Sequence changes in a nanobody directed at bacterial ClpS

A histidine in a loop of ClpS, the ATP-dependent Clp protease adapter protein, is the most distinctive residue of this site, meeting side chains from CDR1, CDR2 and the framework of a 121-residue nanobody. All structures and outcomes here are computer predictions, and no binding has been measured.

Target sequence: MRKRSPFPNILPPRADAGGPATAPGVIETISEETKTNLAPPWHVIVRNDPINLMTYVTMVFQKVFGYTRQKAERHMMEVHKRGQSIVWTGGREPAEHYVRVLQQYHLLALMEQAEP

Starting nanobody: QVQLQESGGGLVQAGGSLRLSCAASRSLSEFILINWYRQPPGMQRELVATIFISGAIKYADSVKGRFTISRDRARNTVYLQMNSLKPEDTGVYYCNAIKMNEERRSLSDYWGQGTQVTVSS

Predicted complex (target, then binder):
């Protein structure tokens, strides 16, 4: 296939756990001006779905994002108690990838662009 | 150790029916959920139907009202009854099961080898 994959930093099927630099592929060298003038990042959001057990949701977060148990549990508790959680934030293409993977694990996942 | 074997595929005319089976080598109660996926020719694998350990069921919009997922716990088998088949239902159908390992705090995916469904017009 000649087209470039839209999945930056993705990829190991077992873990998206490459401790992503927040701003993945974004510039350690870019100035503050870049942060304020570019399009806002995208939030990946998981909404509560009573069909899914809390322990299942926690383990999906660990598998998909490579989070520690404690971090995955915090997100799961936000979903349970507050109805949703922003579980990841970053560029559009990686966010689209995470939404698809989370949906394959039967989580109610969506993405929204952050407000400026 | 977990093995899944699909069967029941074949050639059928549009409007026809087929029943797919997925026989598991372990009790169905070991899996938090079981999916049917399909892969149309030249396309990515897509989710078709899911049965959860609780008995709750979800379907893809494209198959609602035509397909029915069910299970027989005594035979460790999950079924996909496919009615009113269309040429676009053609593809390889895969059974997929997800098991939680609570001690290791991990999820495992198990896949069958697939069964071909061909719907002629």
């Amino acid at each position: 296939m000649r087209k470039r994959s839209p999945f930056p930093n993705i990829l190991p099927p077992r873990a998206d756990a490459g401790g992503p630099a927040t701003a993945p592929g974004v510039i350690e060298t870019i100035s503050e001006e870049t942060k304020t003038n570019l399009a806002p990042p995208w939030h990946v959001i998981v909404r509560n779905d009573p069909i899914n057990l809390m322990t299942y949701v926690t383990m999906v977060f660990q598998k998909v994002f490579g989070y520690t148990r404690q971090k995955a549990e915090r997100h799961m508790m936000e979903v349970h108690k507050r109805g949703q959680s922003i579980v990841w934030t970053g560029g559009r293409e990686p966010a689209e990838h995470y939404v698809r993977v989370l949906q394959q694990y039967h989580l109610l996942a969506l993405m929204e662009q952050a407000e400026p | 150790q977990v093995q899944l074997q699909e069967s029941g595929g074949g050639l059928v005319q549009a409007g026809g029916s087929l029943r797919l089976s997925c026989a598991a080598s372990r009790s169905l109660s070991e899996f938090i959920l079981i999916n049917w996926y399909r892969q149309p020719p030249g396309m990515q694998r897509e989710l078709v139907a899911t049965i959860f350990i609780s008995g709750a069921i979800k379907y893809a919009d494209s198959v609602k009202g035509r397909f029915t997922i069910s299970r027989d716990r005594a035979r460790n088998t999950v079924y996909l009854q496919m009615n009113s088949l269309k040429p676009e239902d053609t593809g390889v159908y895969y059974c997929n099961a997800i098991k939680m390992n609570e001690e290791r705090r991990s999820l495992s995916d198990y896949w069958g080898q697939g069964t071909q469904v061909t719907v002629s017009s």

Residues are numbered sequentially along each chain, without an antibody numbering scheme, and all changes are in the nanobody. The target histidine, His106, forms hydrogen bonds with the nanobody's Asn35 and Thr50. CDR2 also covers target Ile51 and pairs with Asp49, while CDR3 lies along a helical surface that includes target Tyr56, Met59, Lys63 and Tyr105. Each mutant is made from the running best, initially the starting design, and compared with it.

I98V is expected to reduce affinity sharply. Ile98 in CDR3 rests against the ring of target Tyr105, and with valine the complex cannot be modelled reliably. Valine is shorter by just one carbon, so this nonpolar contact may depend on the full reach of isoleucine.

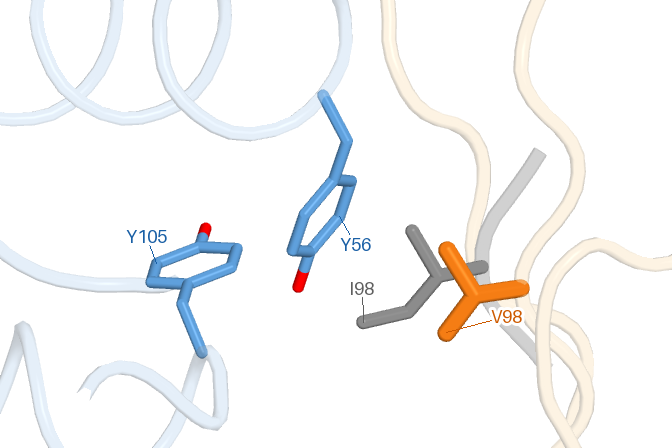
I98V near target Tyr56 and Tyr105, with the old side chain gray, the new one orange and target residues blue. In every panel, a dashed line is a polar contact in that particular model; a bond that most other predictions lack is treated as absent in the text.

The R105F mutant is expected to be a stronger binder and becomes the running best. Arg105 in CDR3 lies against target Arg69, bringing like charges together. Phenylalanine keeps that contact without the charge and also reaches target Thr55, Thr58, Met59 and Gln62. Relief of repulsion and broader coverage of the helix probably both contribute.

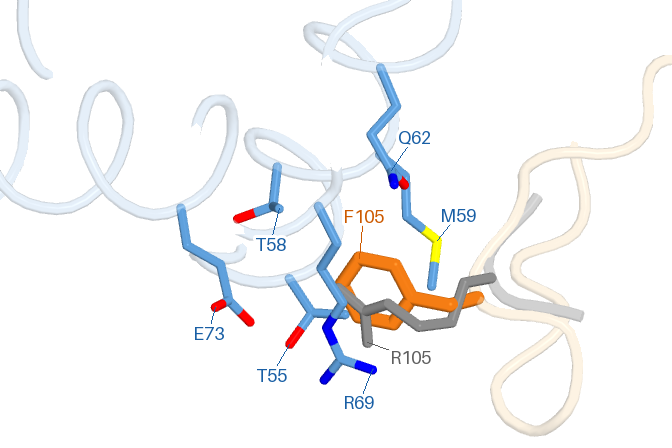
R105F with target Thr55, Thr58, Met59, Gln62, Arg69 and Glu73.

Combining L33T and L107N gives a mutant that ranks far lower. In the running best, Leu33 of CDR1 touches target Tyr56 and His106. Leu107 of CDR3 sits among target Tyr56, Met59, Val60, Lys63 and Tyr105, with a backbone hydrogen bond to Lys63. No dependable complex emerges with the replacements. Both put polar groups against largely nonpolar surface, and either could be responsible.

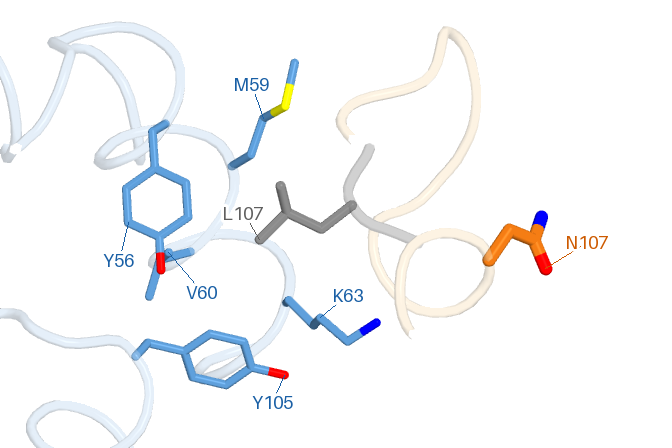
L107N overlaid on the earlier pose, with target Tyr56, Met59, Val60, Lys63 and Tyr105.

A mutant carrying A56V, N101V, S106I and L107A is expected to be a much weaker binder. Its placement on ClpS is uncertain. Ala56 in CDR2 normally meets target Ile51, while Asn101 and Ser106 in CDR3 only graze target Met59. Cutting Leu107 back to alanine would vacate the most contact, although crowding by the branched replacements cannot be excluded.

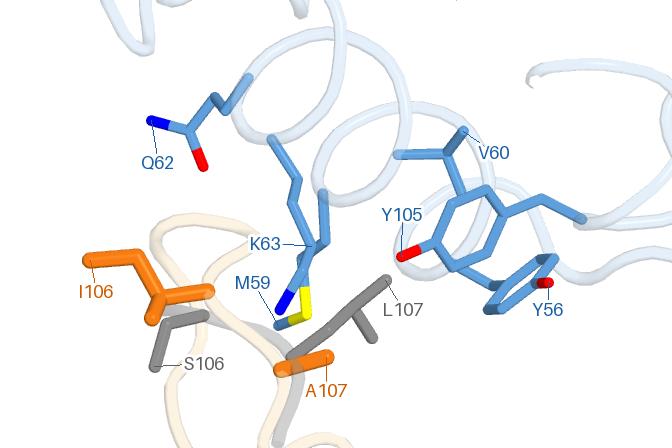
L107A and S106I overlaid on the earlier pose, near target Tyr56, Met59, Val60 and Lys63.

Together, I32V and F52W are expected to enhance affinity, and both enter the running best. Valine in CDR1 preserves the contact of Ile32 with target Tyr56. Tryptophan in CDR2 covers target Ile51 and His106 as phenylalanine does, and adds a hydrogen bond to target Asn52. Its indole NH offers a donor that phenylalanine lacks, a plausible source of the gain, but neither change is tested alone.

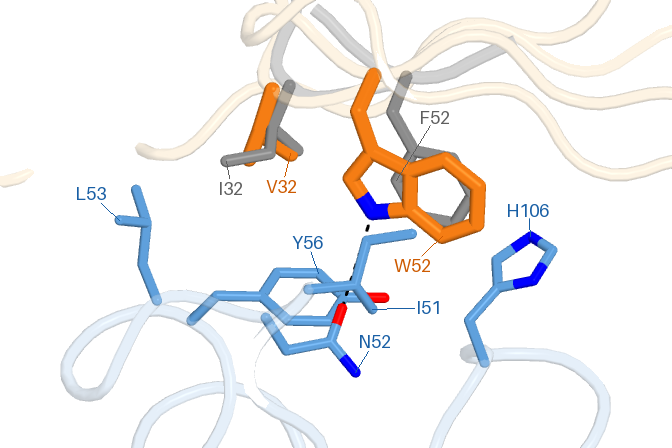
F52W and I32V with target Ile51, Asn52, Leu53, Tyr56 and His106.

With W52F and M100Q, the design ranks much lower. Restoring phenylalanine removes the hydrogen bond to target Asn52. Met100 in CDR3 lies across target Thr55, Tyr56 and Met59, whereas glutamine keeps Met59, forms a hydrogen bond with Thr55 and loses Tyr56. The new polar contact apparently does not offset these losses.

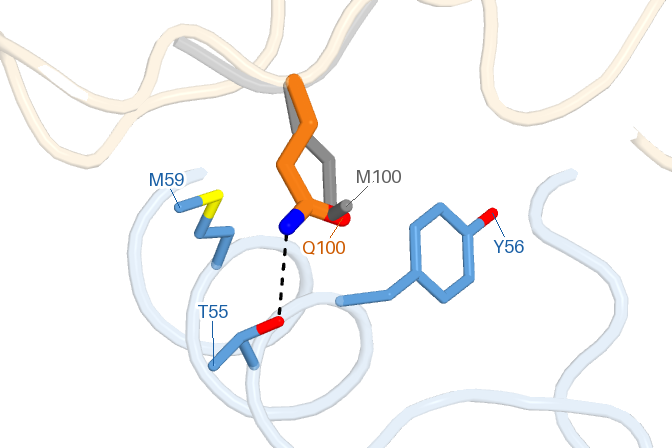
M100Q with target Thr55, Tyr56 and Met59, the old binder overlaid on the new pose.

D109M leaves the ranking essentially unchanged and is not retained. Asp109 in CDR3 forms a salt bridge with target Lys63 in the starting design, but by now only brushes Lys63 and Tyr105. Methionine settles against target Tyr105. That gain may be cancelled elsewhere, as Leu33 leaves target Tyr56, Met100 leaves target Thr55, and Thr50 loses its hydrogen bond to target His106.

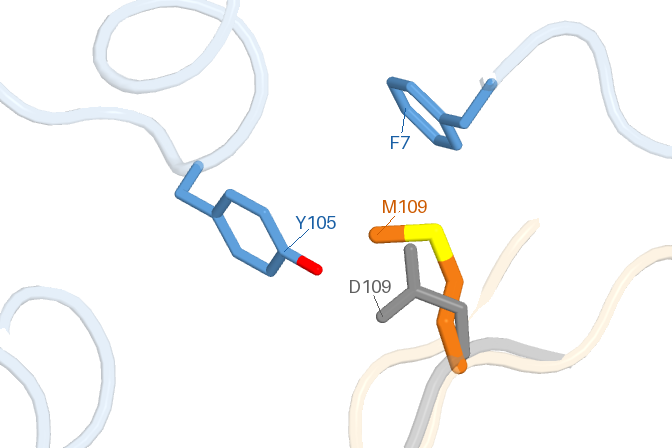
D109M with target Phe7 and Tyr105, the old binder overlaid on the new pose.

The combination of M100L, F105G, L107F and D109E is expected to reduce affinity greatly. It yields no credible binding geometry. The CDR3 residues around target Met59 are altered together: leucine is more branched than Met100, glycine removes the Phe105 ring, and phenylalanine is bulkier than Leu107. Their effects cannot be separated from each other or from that of the longer acid at 109.

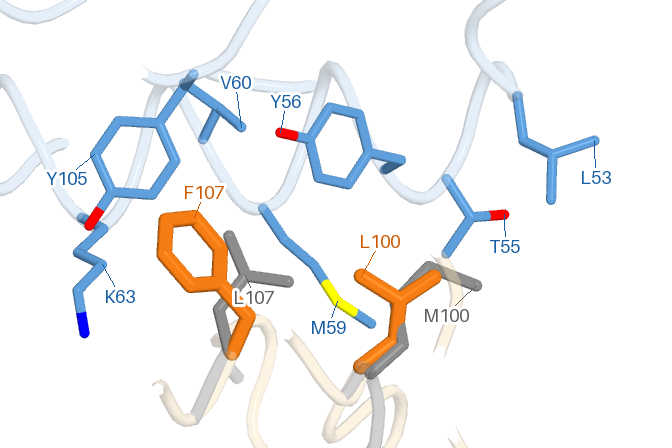
L107F and M100L overlaid on the earlier pose, near target Thr55, Tyr56, Met59, Val60 and Tyr105.

The K99Q mutant ranks about level with the running best, which stays in place. Neither lysine nor glutamine at this CDR3 position makes lasting contact with ClpS, which probably explains why the charge matters little. Nanobody Lys58 gains a contact with target Ile51, without evident benefit.

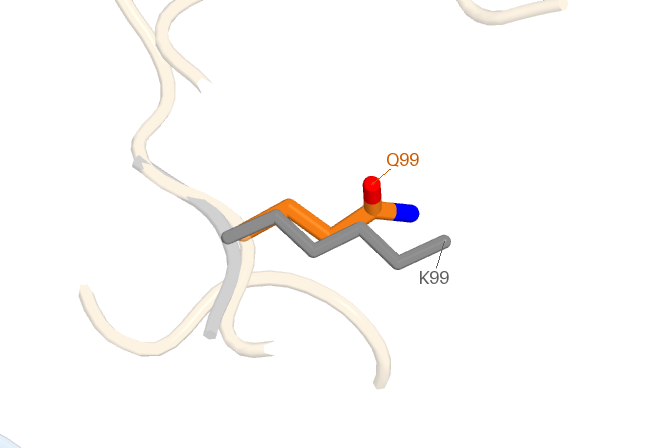
K99Q, the old binder overlaid on the new pose, with no target residue close enough to draw.

K58R is expected to make the nanobody a weaker binder. Lys58 in CDR2 forms a salt bridge with target Asp49, while arginine instead lies against target Ile51 and donates a hydrogen bond to its backbone. The nanobody shifts, losing the Thr50 hydrogen bond to target His106, the Ile98 contact with target Tyr105 and the Phe105 contact with target Thr55. In this background, the larger side chain seems to be accommodated at the expense of other contacts.

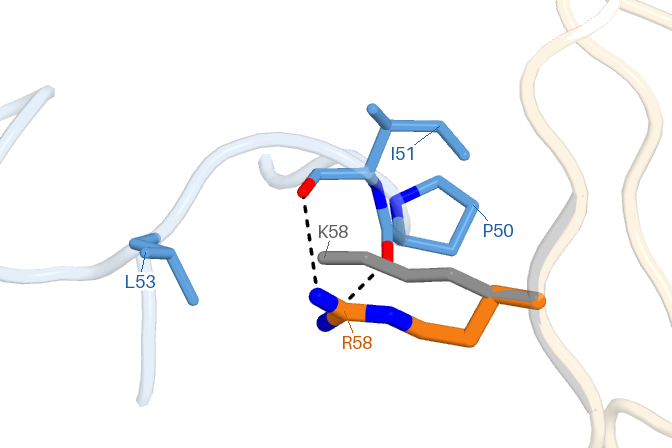
K58R with target Pro50, Ile51 and Leu53, the old binder overlaid on the new pose.

L28I is expected to have little effect on affinity and is set aside. This CDR1 position has no consistent contact with ClpS before or after the exchange of similar nonpolar side chains.

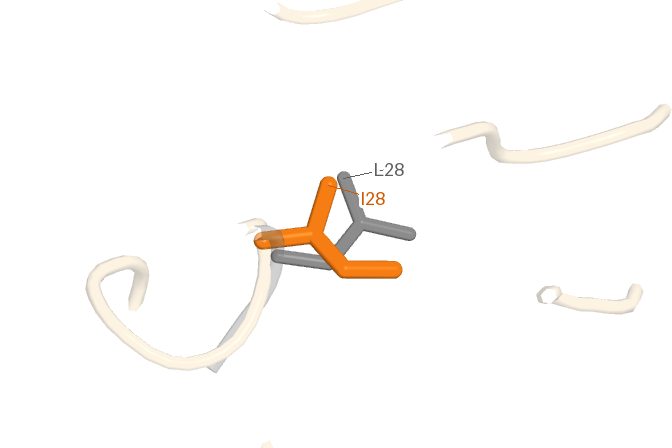
L28I, with no target residue close enough to draw.

When W52F, I98V, S106T and D109E are made together, the mutant ranks far lower. Phe52 lacks the hydrogen bond to target Asn52, and Val98 gives up target Tyr105 for a faint touch on Tyr56. Thr106, like serine, only skims target Met59. Glu109 gains contact and a hydrogen bond with target Tyr105, and Lys58 reaches target Ile51, but these do not appear to compensate. The result agrees with that of I98V alone.

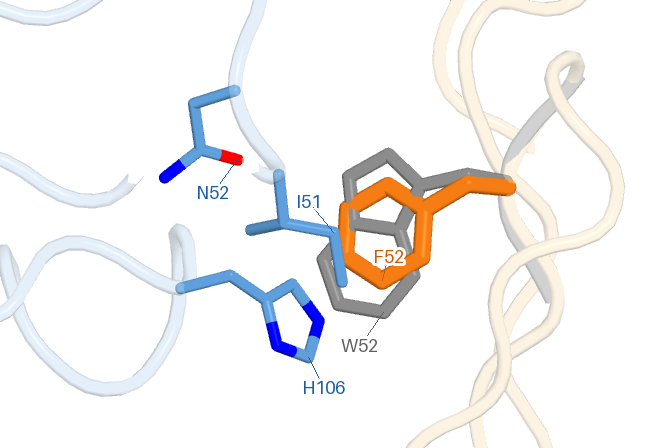
W52F with target Ile51, Asn52 and His106, the old binder overlaid on the new pose.

The pair F105A and S106A is expected to reduce affinity. Ala105 retains only marginal contact with target Met59 and Gln62, and position 106 remains peripheral, so the missing ring is the likelier cause. The nanobody also shifts. Its Lys58 and Glu102 reach target Ile51 and Met59, respectively, while Met100 leaves target Thr55 and Thr50 loses its hydrogen bond to target His106.

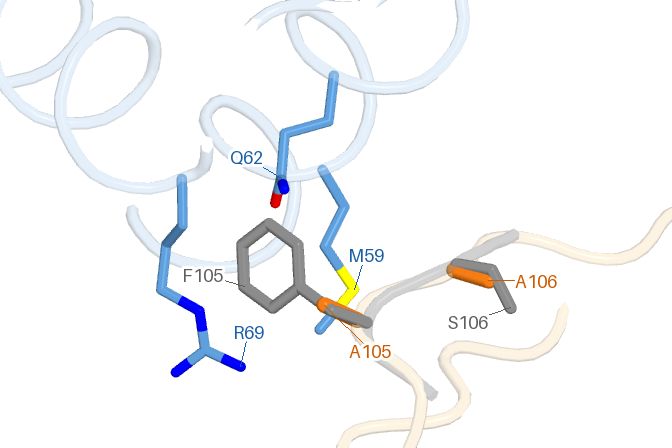
F105A and S106A with target Met59, Gln62 and Arg69, the old binder overlaid on the new pose.

Introducing W52Q, I98L, S106F and L107F is expected to give a far weaker binder. The nanobody is modelled in a different orientation, with Gln52 at target Pro50, Leu98 at target Arg47 and Leu110, Phe106 at target Trp42 and Met111, and Phe107 at target Ile45, Leu110 and Glu112. These contacts replace the original ones, suggesting that the altered loops no longer fit the site.

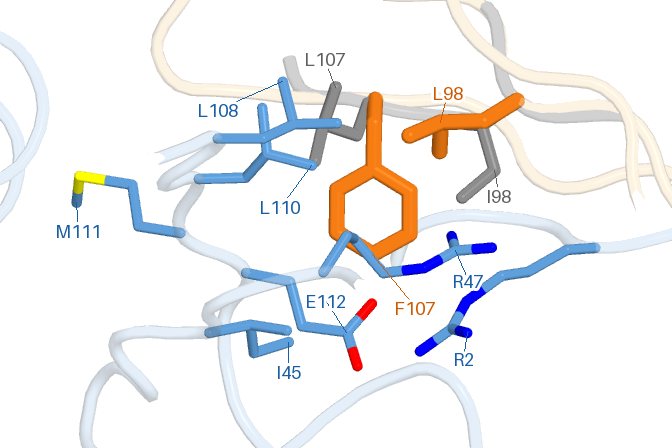
L107F and I98L near target Ile45, Arg47, Leu110 and Glu112, the old binder overlaid on the new pose.

The mutant with W52M, F105I, L107V and D109L ranks much lower. No trustworthy complex is obtained, although every replacement is hydrophobic. The rings facing target Ile51 and Arg69 are gone, and valine has less reach toward target Val60 than Leu107. Shape therefore seems to matter as well as hydrophobicity, though no single change can be blamed.

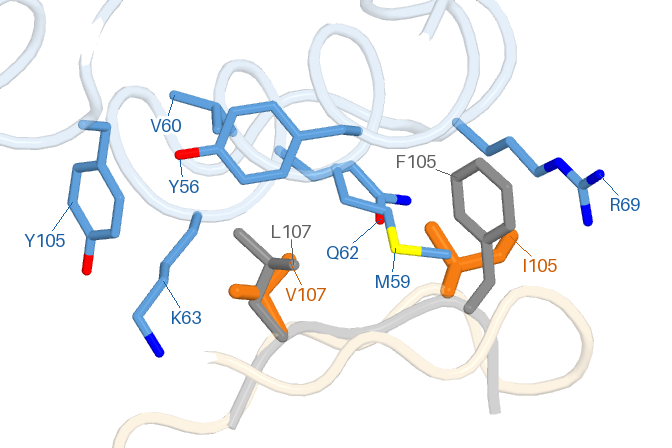
L107V and F105I overlaid on the earlier pose, near target Tyr56, Met59, Val60, Gln62 and Arg69.

A large reduction in affinity is expected from W52F, M100I, F105G and D109E together. Ile100 keeps target Thr55 and Tyr56 but loses Met59, and Gly105 hardly engages the helix. The hydrogen bonds from position 52 to target Asn52 and from the Leu107 backbone to target Lys63 both disappear. Glu109 forms one with target Tyr105, which seems too little to balance these losses.

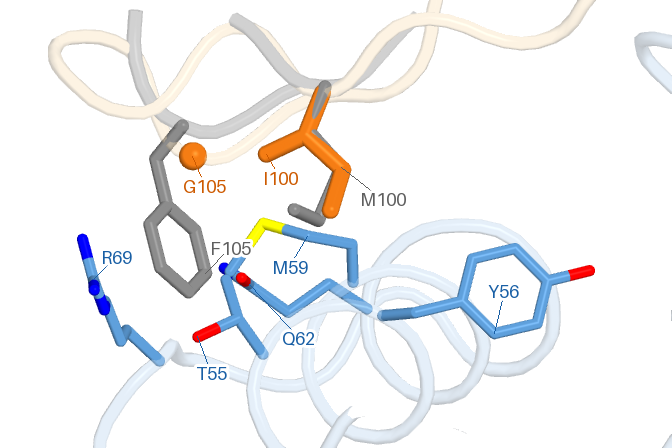
F105G and M100I with target Thr55, Tyr56, Met59, Gln62 and Arg69, the old binder overlaid on the new pose.

L107H is expected to produce a much weaker binder. With histidine, the nanobody has no well-defined position on ClpS. Because this change stands alone, it shows directly that the predictions are sensitive to position 107. A flat, polar imidazole probably fits poorly where leucine nestles among target Tyr56, Met59, Val60 and Tyr105.

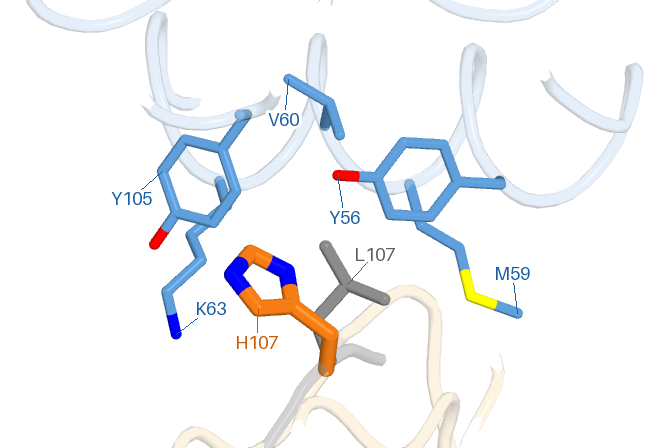
L107H overlaid on the earlier pose, with target Tyr56, Met59, Val60, Lys63 and Tyr105.

The mutant combining L28I, K58R, R104E and D109M ranks higher, and all four changes pass into the running best. Arg58 now keeps the salt bridge with target Asp49 while also resting against Ile51, and Met109 meets target Gln104 and Tyr105. Ile28 and the CDR3 residue Glu104 make no persistent contact. Leu33 loses target Tyr56, and Thr50 loses its hydrogen bond to target His106. Individually, L28I and D109M are neutral and K58R is unfavorable, so the gain may arise from the combination or from R104E, which is never tested alone. The contacts do not settle this.

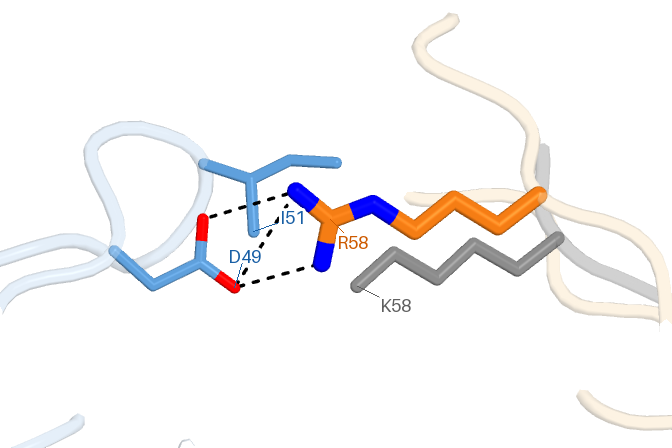
K58R with target Asp49 and Ile51.

With A56V, I98V, F105Y and L107S, the design is expected to be a far weaker binder. Its arrangement on the target cannot be predicted reliably. Val98 shortens the side chain facing target Tyr105, and Ser107 removes the leucine from its nonpolar seat. Either might suffice, so the mutant says little about valine beside target Ile51 or tyrosine beside target Arg69.

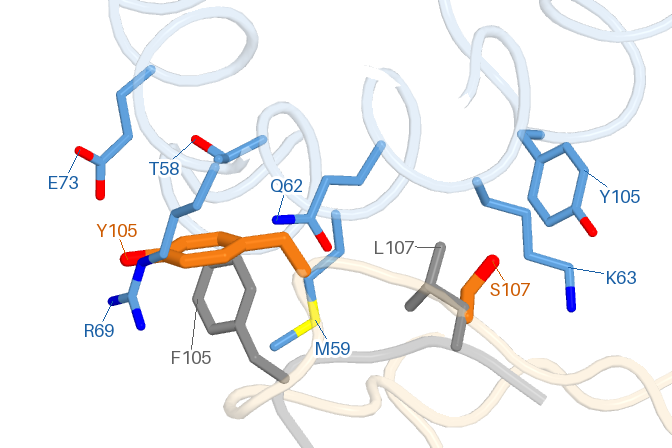
F105Y and L107S overlaid on the earlier pose, near target Thr58, Met59, Gln62, Lys63, Arg69 and Tyr105.

The best design overall carries L28I, I32V, F52W, K58R, R104E, R105F and D109M. It ranks far higher than the starting nanobody, and its interface is predicted with confidence.

Final nanobody: QVQLQESGGGLVQAGGSLRLSCAASRSISEFVLINWYRQPPGMQRELVATIWISGAIRYADSVKGRFTISRDRARNTVYLQMNSLKPEDTGVYYCNAIKMNEEEFSLSMYWGQGTQVTVSS

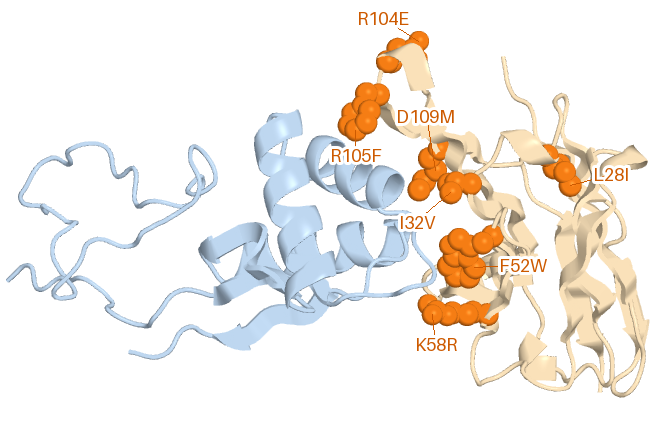
The final complex, with the target pale blue, the nanobody pale orange and side chains that differ from the start as orange spheres.

On the helical part of the site, the predictions favor closely fitted nonpolar side chains from CDR3. Single changes support isoleucine at 98 against target Tyr105, leucine at 107 among target Tyr56, Met59, Val60 and Tyr105, and phenylalanine at 105 beside target Met59 and Arg69. Methionine at 100 also appears preferred, although it is only replaced alongside other changes. Methionine at 109 and valine at 32 fit against target Tyr105 and Tyr56, respectively, with no demonstrated benefit of their own.

At the target's loops, the favored design surrounds His106 with the nanobody's Leu33, Asn35, Leu47, Thr50 and Trp52, keeping the hydrogen bond from Asn35. Position 52 appears to suit a large ring that covers target Ile51 and can bond to Asn52, and position 58 a basic side chain that stays paired with target Asp49. The predictions argue against a positive charge beside target Arg69, against shortening the side chains at 98 or 105, and against replacing Leu107, since every mutant that does so ranks far lower.